# Fitting a Helical Minibinder to a Phytase-like Domain

A surface built largely from loops presents a mixed chemical problem. On this bacterial phytase-like domain-containing protein, proline, methionine, leucine and tyrosine side chains lie among amides and charges of both signs. A helical binder must cover nonpolar surface while giving any polar group it buries a partner in place of water.

Target sequence: MKKLALFVFIPSIAMAHTYTSSSFHEELGTIKTPEKTLNLSVGIGSGAFHHQNDPADIFYTVTDRGPNIDCGDSPKILGLSYCSKGKVFPVPNFSPTVYRLQLSENNKSSAKILDKIPLKTQSGKLASGISNPNTEMAYDINKNLLKYDVNGFDTEALVVTQAGEFYLADEYGPSIVYADQNGVIKNRFVPKGVKSELNGADYTVTENLPAELRNRQLNRGFEALALSKDEKTLFFMLQSPYKPEKRTVTLYSMDIQSQTINGQWLYELDTPDTFVKDNAKKTRVQNDVKISEIATVGDNELIVLERISKTTKFYKIKLEPNTTEKTVNKELIVNTDDLDKFPTKIEGLAIISPQEWILVNDNDFGIDGDKTRIIRLSLQDK

Starting binder, 66 residues: DEEEDLELIAALPGMPVDEQFNVIKKVLHRMADRASDRGDHAEAEALYDARIAVYALQKRVWELEA

Predicted complex (target, then binder):
Amino acid sequence: MKKLALFVFIPSIAMAHTYTSSSFHEELGTIKTPEKTLNLSVGIGSGAFHHQNDPADIFYTVTDRGPNIDCGDSPKILGLSYCSKGKVFPVPNFSPTVYRLQLSENNKSSAKILDKIPLKTQSGKLASGISNPNTEMAYDINKNLLKYDVNGFDTEALVVTQAGEFYLADEYGPSIVYADQNGVIKNRFVPKGVKSELNGADYTVTENLPAELRNRQLNRGFEALALSKDEKTLFFMLQSPYKPEKRTVTLYSMDIQSQTINGQWLYELDTPDTFVKDNAKKTRVQNDVKISEIATVGDNELIVLERISKTTKFYKIKLEPNTTEKTVNKELIVNTDDLDKFPTKIEGLAIISPQEWILVNDNDFGIDGDKTRIIRLSLQDK
Amino acid sequence: DEEEDLELIAALPGMPVDEQFNVIKKVLHRMADRASDRGDHAEAEALYDARIAVYALQKRVWELEA
Repeated sequence: MKKLALFVFIPSIAMAHTYTSSSFHEELGTIKTPEKTLNLSVGIGSGAFHHQNDPADIFYTVTDRGPNIDCGDSPKILGLSYCSKGKVFPVPNFSPTVYRLQLSENNKSSAKILDKIPLKTQSGKLASGISNPNTEMAYDINKNLLKYDVNGFDTEALVVTQAGEFYLADEYGPSIVYADQNGVIKNRFVPKGVKSELNGADYTVTENLPAELRNRQLNRGFEALALSKDEKTLFFMLQSPYKPEKRTVTLYSMDIQSQTINGQWLYELDTPDTFVKDNAKKTRVQNDVKISEIATVGDNELIVLERISKTTKFYKIKLEPNTTEKTVNKELIVNTDDLDKFPTKIEGLAIISPQEWILVNDNDFGIDGDKTRIIRLSLQDK
Repeated sequence: DEEEDLELIAALPGMPVDEQFNVIKKVLHRMADRASDRGDHAEAEALYDARIAVYALQKRVWELEA
């Protein structure tokens, strides 16, 4: 009789990435219309950053331009139509603000606010989030047209230097903003041809960015900013291609000391059908796929966030020298569809270590009742 | 001021196309600011809207030149 060989199949246990989540809440105010009441909270999660020389529980975030409502959405949100095109700003004096935060032990409770640093001009005038001439019209809650503001910023990302100074991605120019440790704006780097839009600014305006950036889609400016580990280079990119049906976005590098563009690469976005949870809700189009952040993880190595609303994909890229003819290779590290009950609208990424990331979502200032989540993601080796 | 704007308009034919667009946008913006300062919000809105439309045309020209 032949001996029967017993095969024991031990299924391999794939190590899953894990995360913890805590709530963050800071009241901004209450807005009442004849039909609606809005309870607003500060949206801190447009960008995040961790400095490699800081303690592992310290990180930064930045707000965007403040609470804003598409004119077309004003009947639903405010109870009546305020305007046909543009945006309503319920808190028009809101100042874009850098937060310095301390994560609670194991992220069990709300992070502690260590500093709030609003952007300001050299004379101490606070910045606003109000539109400039190359964006869209802005209205207050009384249906009055708001005048354009040269000190208006829509900040979407930040990095922090060893000296505690800030570089910020701004959607409105689009621009890169340089501010000191107190949030005093020193320089605004804009595309060639944009400086005249900022006449009268109480800060230096430098036209060093490529002129083609003037062609960005409305509300599709810079969303992504990273700092090299040696702090000599900024990396940045637009949220979207210049045309809504396209998939390629240029990634630029700037030498900080010389203020010159010294590199560029082509990044290719995924097709919208690959965002499965978003497409289950409604059919998505190519322009819905957005870059929401980049972060340095190594020498010429970046994490890139591609998202719609529900799904965020984290890609690792390596920026090779002397390649300009094809898109960069990208490696999927995390898809949030694989994580149970993961928060939506991820826009902030702070790299603590290769395996430990802090993430923050965009709560839209609580307009729809969304809450800010601070997430600690622990990556598992393959 | 208004006199400076008229001088800029008169100089338009001699300018490169991109500078022509920038002058037209600048004049529309300053007209809108003056209307807003007078409290004429309907006029200001129309002039800002016209500036946005001129910018959209300028972007079309950049696309064609590329």

All structures and binding effects described here are computed predictions rather than measurements.

The starting binder meets the target with its second and third helices. On helix 2, D18, K25 and D37 form salt bridges with target R214, E197 and K147, respectively. On helix 3, E45 and Y48 lie against target M137, while Y55, K59 and W62 reach the target segment from R214 to R216. Each variant is made from, and compared with, the best design so far, called the parent sequence.

## E63R

Binder E63, near the end of helix 3, forms a salt bridge with target K243, and the replacement reverses its charge. Under E63R, predicted affinity for the target holds about steady.

The arginine loses the bridge and only grazes target N215. The original ion pair probably contributes little, as is common where water competes for charged groups. The parent sequence keeps E63.

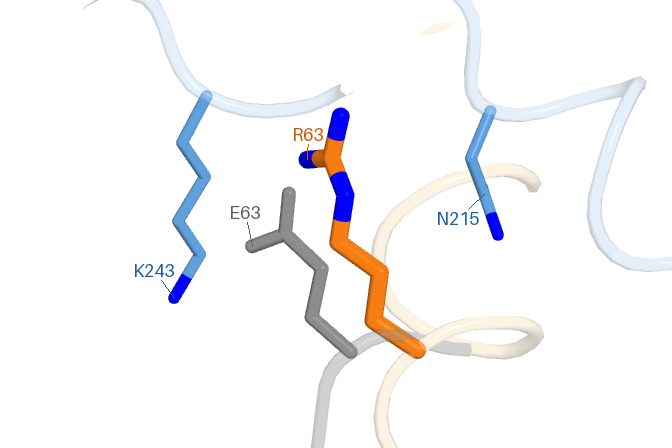
E63R with target N215 and K243, showing the old side chain in gray, the new one in orange and target residues in blue. The close-ups each come from a single predicted structure, whose polar contacts are dashed; the text counts only contacts that most of the models share.

## D33Q/S36I

On binder helix 2, D33 rests against target K147, while S36 has no lasting contact. What D33Q/S36I does is boost predicted binding.

Q33 stays against target K147, I36 meets target L145 and K147, and binder H41 gains a contact with target N144. Isoleucine plausibly covers both the leucine and the hydrocarbon stem of the lysine, although the effects of the two replacements cannot be separated. Both enter the parent sequence.

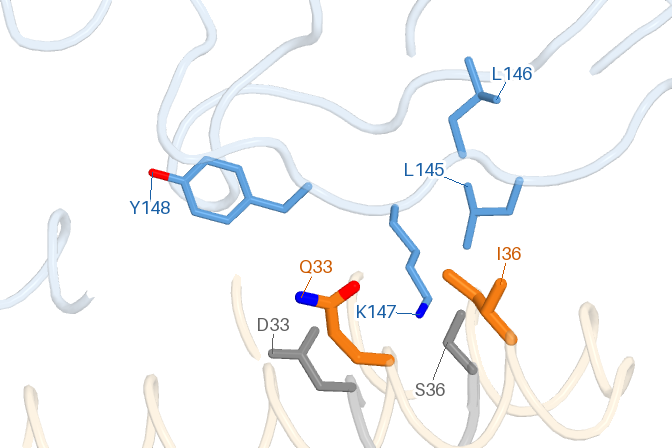
D33Q/S36I with target L145, L146, K147 and Y148.

## I36A/Y48F

Binder I36 touches target L145 and K147, and Y48 on helix 3 lies against target M137 and L145. This variant shortens the first side chain and removes the hydroxyl from the second. Following I36A/Y48F, the binder is expected to hold the target less tightly.

No reliable bound arrangement emerges, so the new contacts are unknown. Lost nonpolar surface, lost hydrogen-bonding capacity or both could be responsible. Neither replacement is kept.

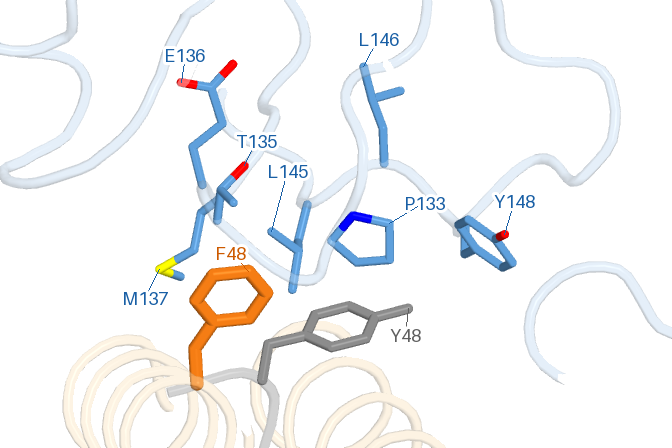
Y48F with target P133, T135, E136, M137, L145, L146 and Y148.

## I36A/D49E

Here the trimming of I36, beside target L145 and K147, is paired with a longer acid at D49, the helix 3 salt-bridge partner of target K85. Predicted binding of the target deteriorates after I36A/D49E.

Again the binder cannot be placed with confidence. Because this variant and the preceding one share I36A, loss of the isoleucine is the simplest explanation, but the extra methylene of glutamate may also disturb the ion pair. The parent sequence stands.

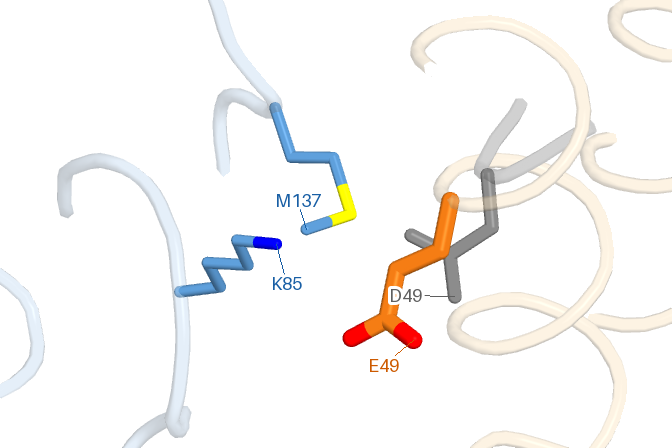
D49E with target K85 and M137.

## H29L

Binder H29, on helix 2, sets its polar ring against target Y148. Carrying H29L, the binder forms a modelled interaction far stronger than that of the parent sequence.

L29 meets the same tyrosine, and binder H41 gains a hydrogen bond to the backbone of target L145. Leucine probably suits this spot because it can cover an aromatic ring without stripping water from nitrogen atoms of its own. As the only replacement, H29L accounts for the gain, and it is carried forward.

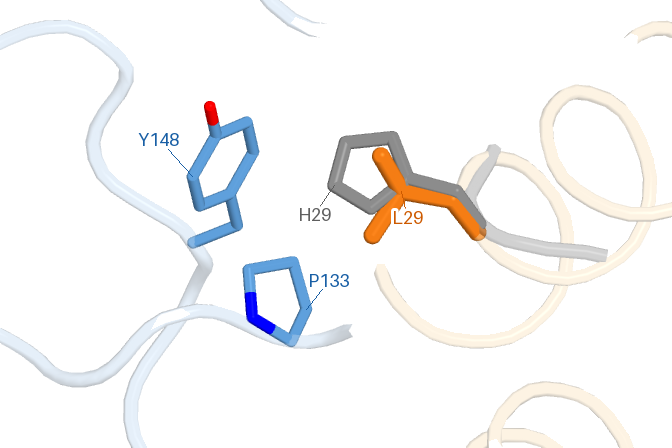
H29L with target P133 and Y148.

## H41Y

Binder H41, on helix 3, touches target N144 and hydrogen-bonds to the backbone of target L145. For H41Y, the prediction is no appreciable difference.

Y41 lies against both target residues but lacks the hydrogen bond. Broader contact from the larger ring may offset the lost polar interaction. The parent sequence retains histidine.

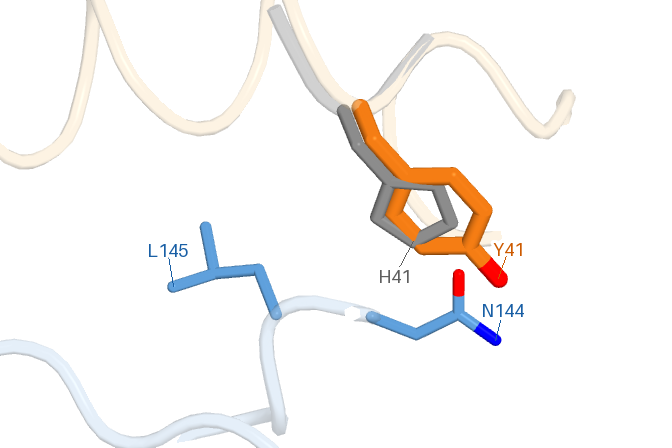
H41Y with target N144 and L145.

## N22G/I52K

Binder N22, on helix 2, brushes target S196, whereas I52, on helix 3, nestles against target N134, T135 and M137. Under N22G/I52K, computed affinity goes down.

G22 makes no persistent contact, and K52 keeps only target N134. Farther along the helix, binder K59 leaves target N215 and the R216 backbone, and binder E63 loses its bridge to target K243. A charge may fit poorly where isoleucine was packed, and glycine may loosen helix 2. Both replacements are discarded.

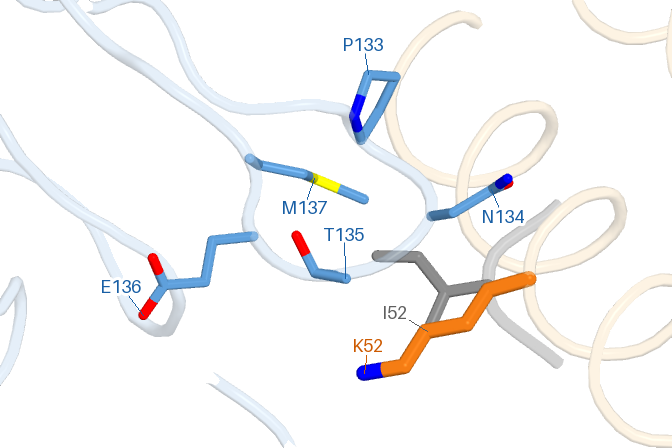
I52K with target P133, N134, T135, E136 and M137.

## R51H/W62L

On binder helix 3, R51 hydrogen-bonds to target N134 and W62 leans on target R214. The effect of R51H/W62L, which shrinks both side chains, is to strengthen predicted binding.

H51 sits against target P133 and hydrogen-bonds to target E197, while L62 scarcely reaches target R214. Binder K25 adds a hydrogen bond to target S196 and packing against E197, and binder L29 extends to target P133. In exchange, binder H41 and K59 lose their hydrogen bonds to the target backbone, and K59 loses contact with target N215.

The pattern suggests a closer fit around target P133 and E197, though neither replacement can be credited alone. Both join the parent sequence.

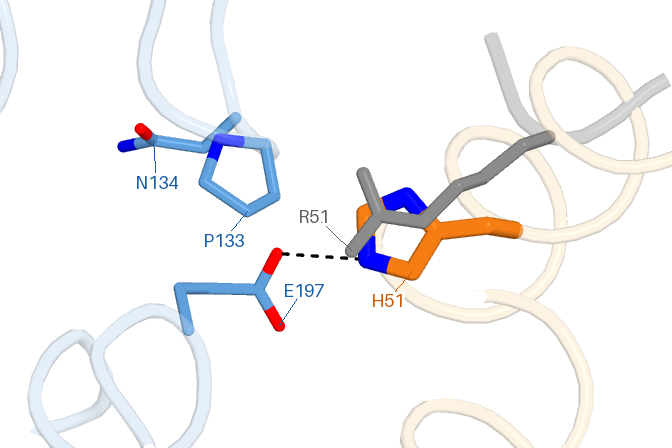
R51H with target P133, N134 and E197.

## I52L/Y55L

Binder I52 and Y55, a turn apart on helix 3, both contact target N134, and Y55 also lies against target E197. Following I52L/Y55L, the binder is predicted to bind far less tightly.

L52 only skims target T135, M137 and Y148, and L55 makes glancing contact with target P133 and N134. On the neighboring helix, binder N22 and K25 lose their hydrogen bonds to target S196. Nonpolar character alone seems insufficient, since leucine reproduces neither the branching of isoleucine nor the reach of tyrosine. The parent sequence is unchanged.

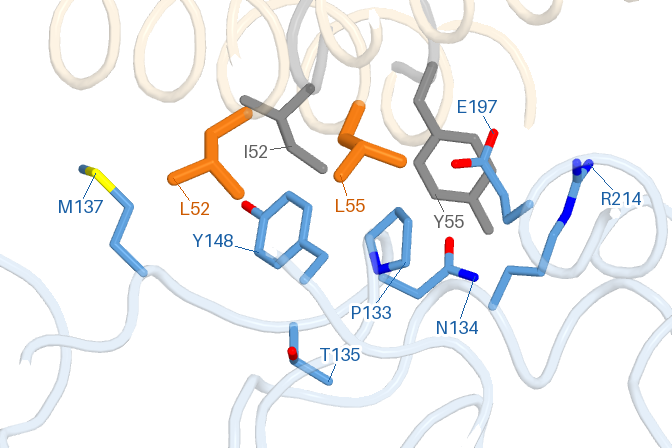
I52L/Y55L with target P133, N134, T135, M137, Y148, E197 and R214.

## K25E/K26L

On binder helix 2, K25 hydrogen-bonds to target S196 and lies along target E197, forming a salt bridge. Its neighbor K26 just reaches target N199. Modelled binding deteriorates sharply after K25E/K26L.

E25 now places a negative charge close to target E197, while L26 remains at the fringe of target N199. Turning attraction into repulsion is the likeliest cause, although K26L may contribute. Both lysines stay.

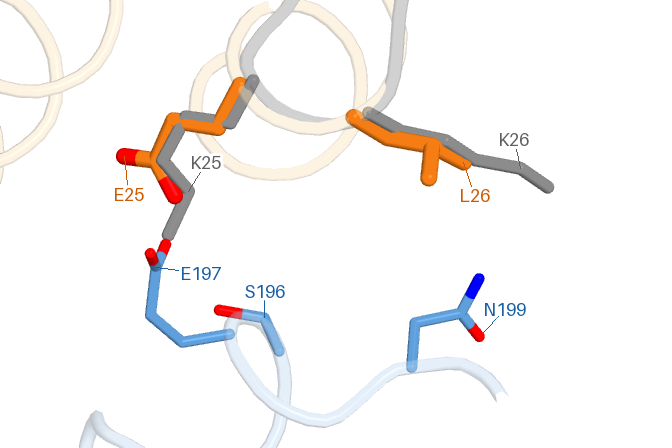
K25E/K26L with target S196, E197 and N199.

## K25E/I36M

This variant reverses the charge of K25, the partner of target S196 and E197, and puts methionine in place of I36, which covers target L145 and K147. Carrying K25E/I36M, the binder forms a predicted interaction far weaker than that of the parent sequence.

The bound geometry is too uncertain to assign contacts. A second large loss with K25E supports the repulsion argument, but leaves the separate effect of methionine unknown. Neither replacement is adopted.

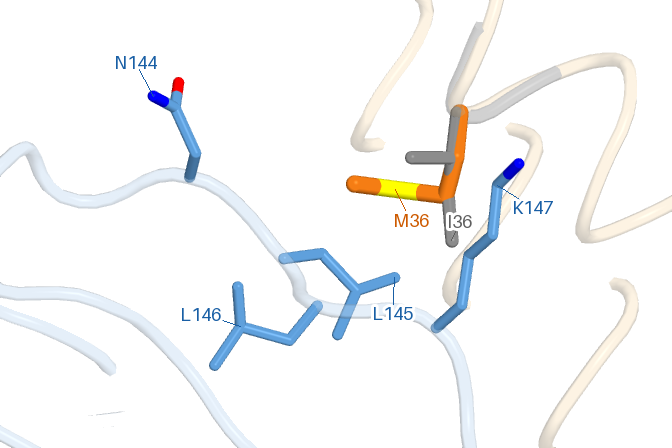
I36M, superimposed on the pose of the parent sequence, with target N144, L145, L146 and K147.

## H41Y/D49Q

On binder helix 3, H41 now rests on target N144 and L145, and D49 pairs with target K85. For H41Y/D49Q, the computed verdict is little or no change.

Y41 keeps both contacts, while Q49 gives up the salt bridge and settles against target M137. Since H41Y alone was also neutral, in an earlier parent sequence, the bridge appears replaceable, perhaps because the new packing compensates. The parent sequence remains as it is.

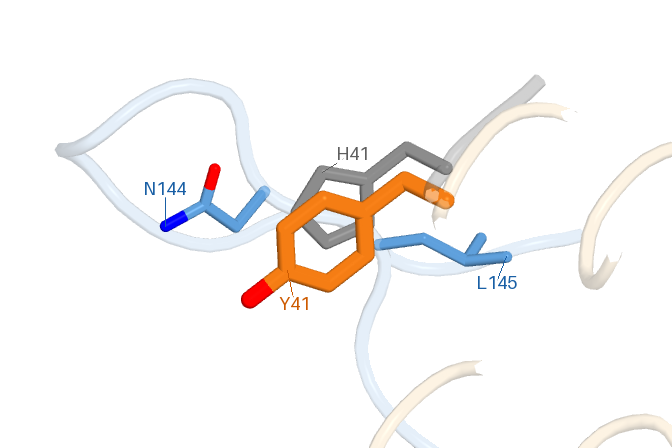
H41Y with target N144 and L145.

## Y48V/Y55F

On binder helix 3, Y48 fits among target M137, L145 and Y148 and hydrogen-bonds to the backbone of that target tyrosine. Binder Y55 contacts target N134 and E197. Under Y48V/Y55F, predicted affinity falls steeply.

The model offers no trustworthy placement of this variant. Valine is probably too short to fill the space of Y48, and its side chain cannot form the hydrogen bond. The missing hydroxyl at position 55 may matter as well. Both tyrosines are retained.

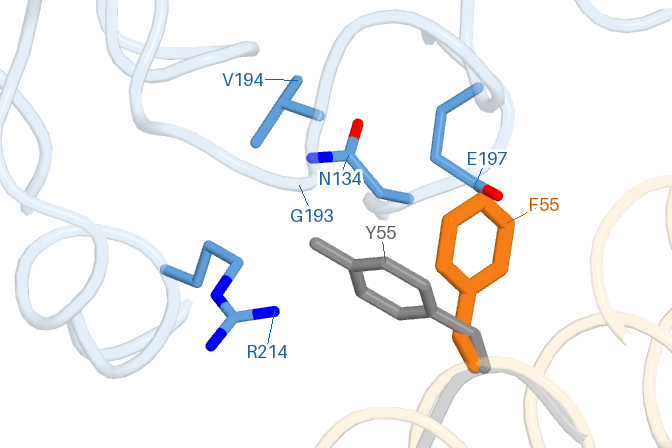
Y55F, superimposed on the pose of the parent sequence, with target N134, G193, V194, E197 and R214.

## L29M

Binder L29, on helix 2, lies against target P133 and Y148, and methionine offers an unbranched nonpolar chain of similar volume. What L29M does is greatly reduce predicted binding.

M29 touches the same two residues. Elsewhere, binder N22 and K25 lose their contacts with target S196, binder D18 and Y55 gain polar contacts with target R214, and binder D49 meets target M137. These exchanges do not clearly explain so large a loss, though a more flexible side chain may seat the helix differently. Leucine stays.

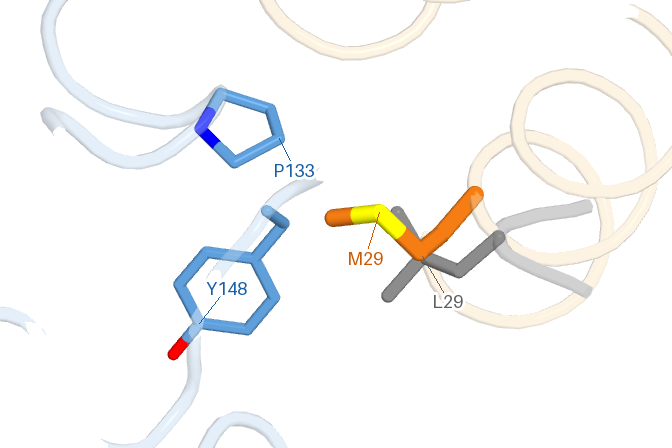
L29M with target P133 and Y148.

## The design carrying H29L/D33Q/S36I/R51H/W62L

The best design overall combines these five replacements and is predicted to bind far better than the starting binder, with a confidently modelled interface.

Final sequence: DEEEDLELIAALPGMPVDEQFNVIKKVLLRMAQRAIDRGDHAEAEALYDAHIAVYALQKRVLELEA

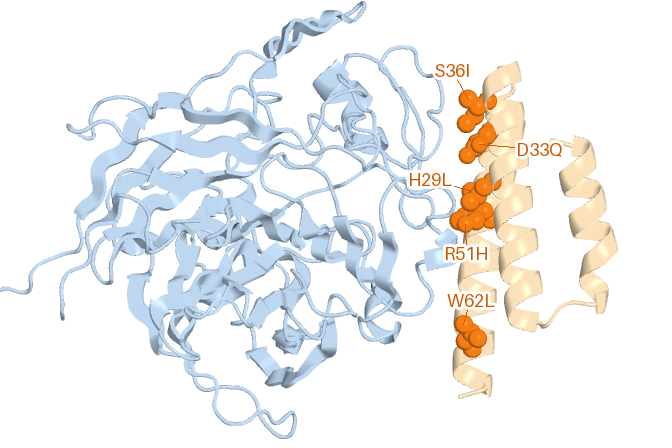
The whole final complex, with the target in pale blue, the binder in pale orange and the side chains that differ from the start as orange spheres.

## What this target asks of a binder

The predictions favor well-shaped nonpolar side chains over the target loop surface from P133 to Y148. The clearest case is binder position 29, where leucine far outperforms both histidine and methionine. Paired replacements, which give less direct evidence, support isoleucine at 36 against target L145 and K147, together with glutamine at 33. They also support keeping binder Y48 among target M137, L145 and Y148, and binder I52 and Y55 beside target N134.

At target S196 and E197, the predictions favor a positive hydrogen-bond donor at binder position 25, accompanied by N22 and by H51, whose benefit is seen only together with L62. Binder positions 41, 49 and 63 appear more tolerant, so not every salt bridge deserves equal weight. The changes to avoid, on this computed evidence, are an acid facing target E197, smaller side chains at binder positions 36, 48 and 55, lysine or leucine at 52, and exchanges at 29 that preserve hydrophobicity but alter shape, as methionine does.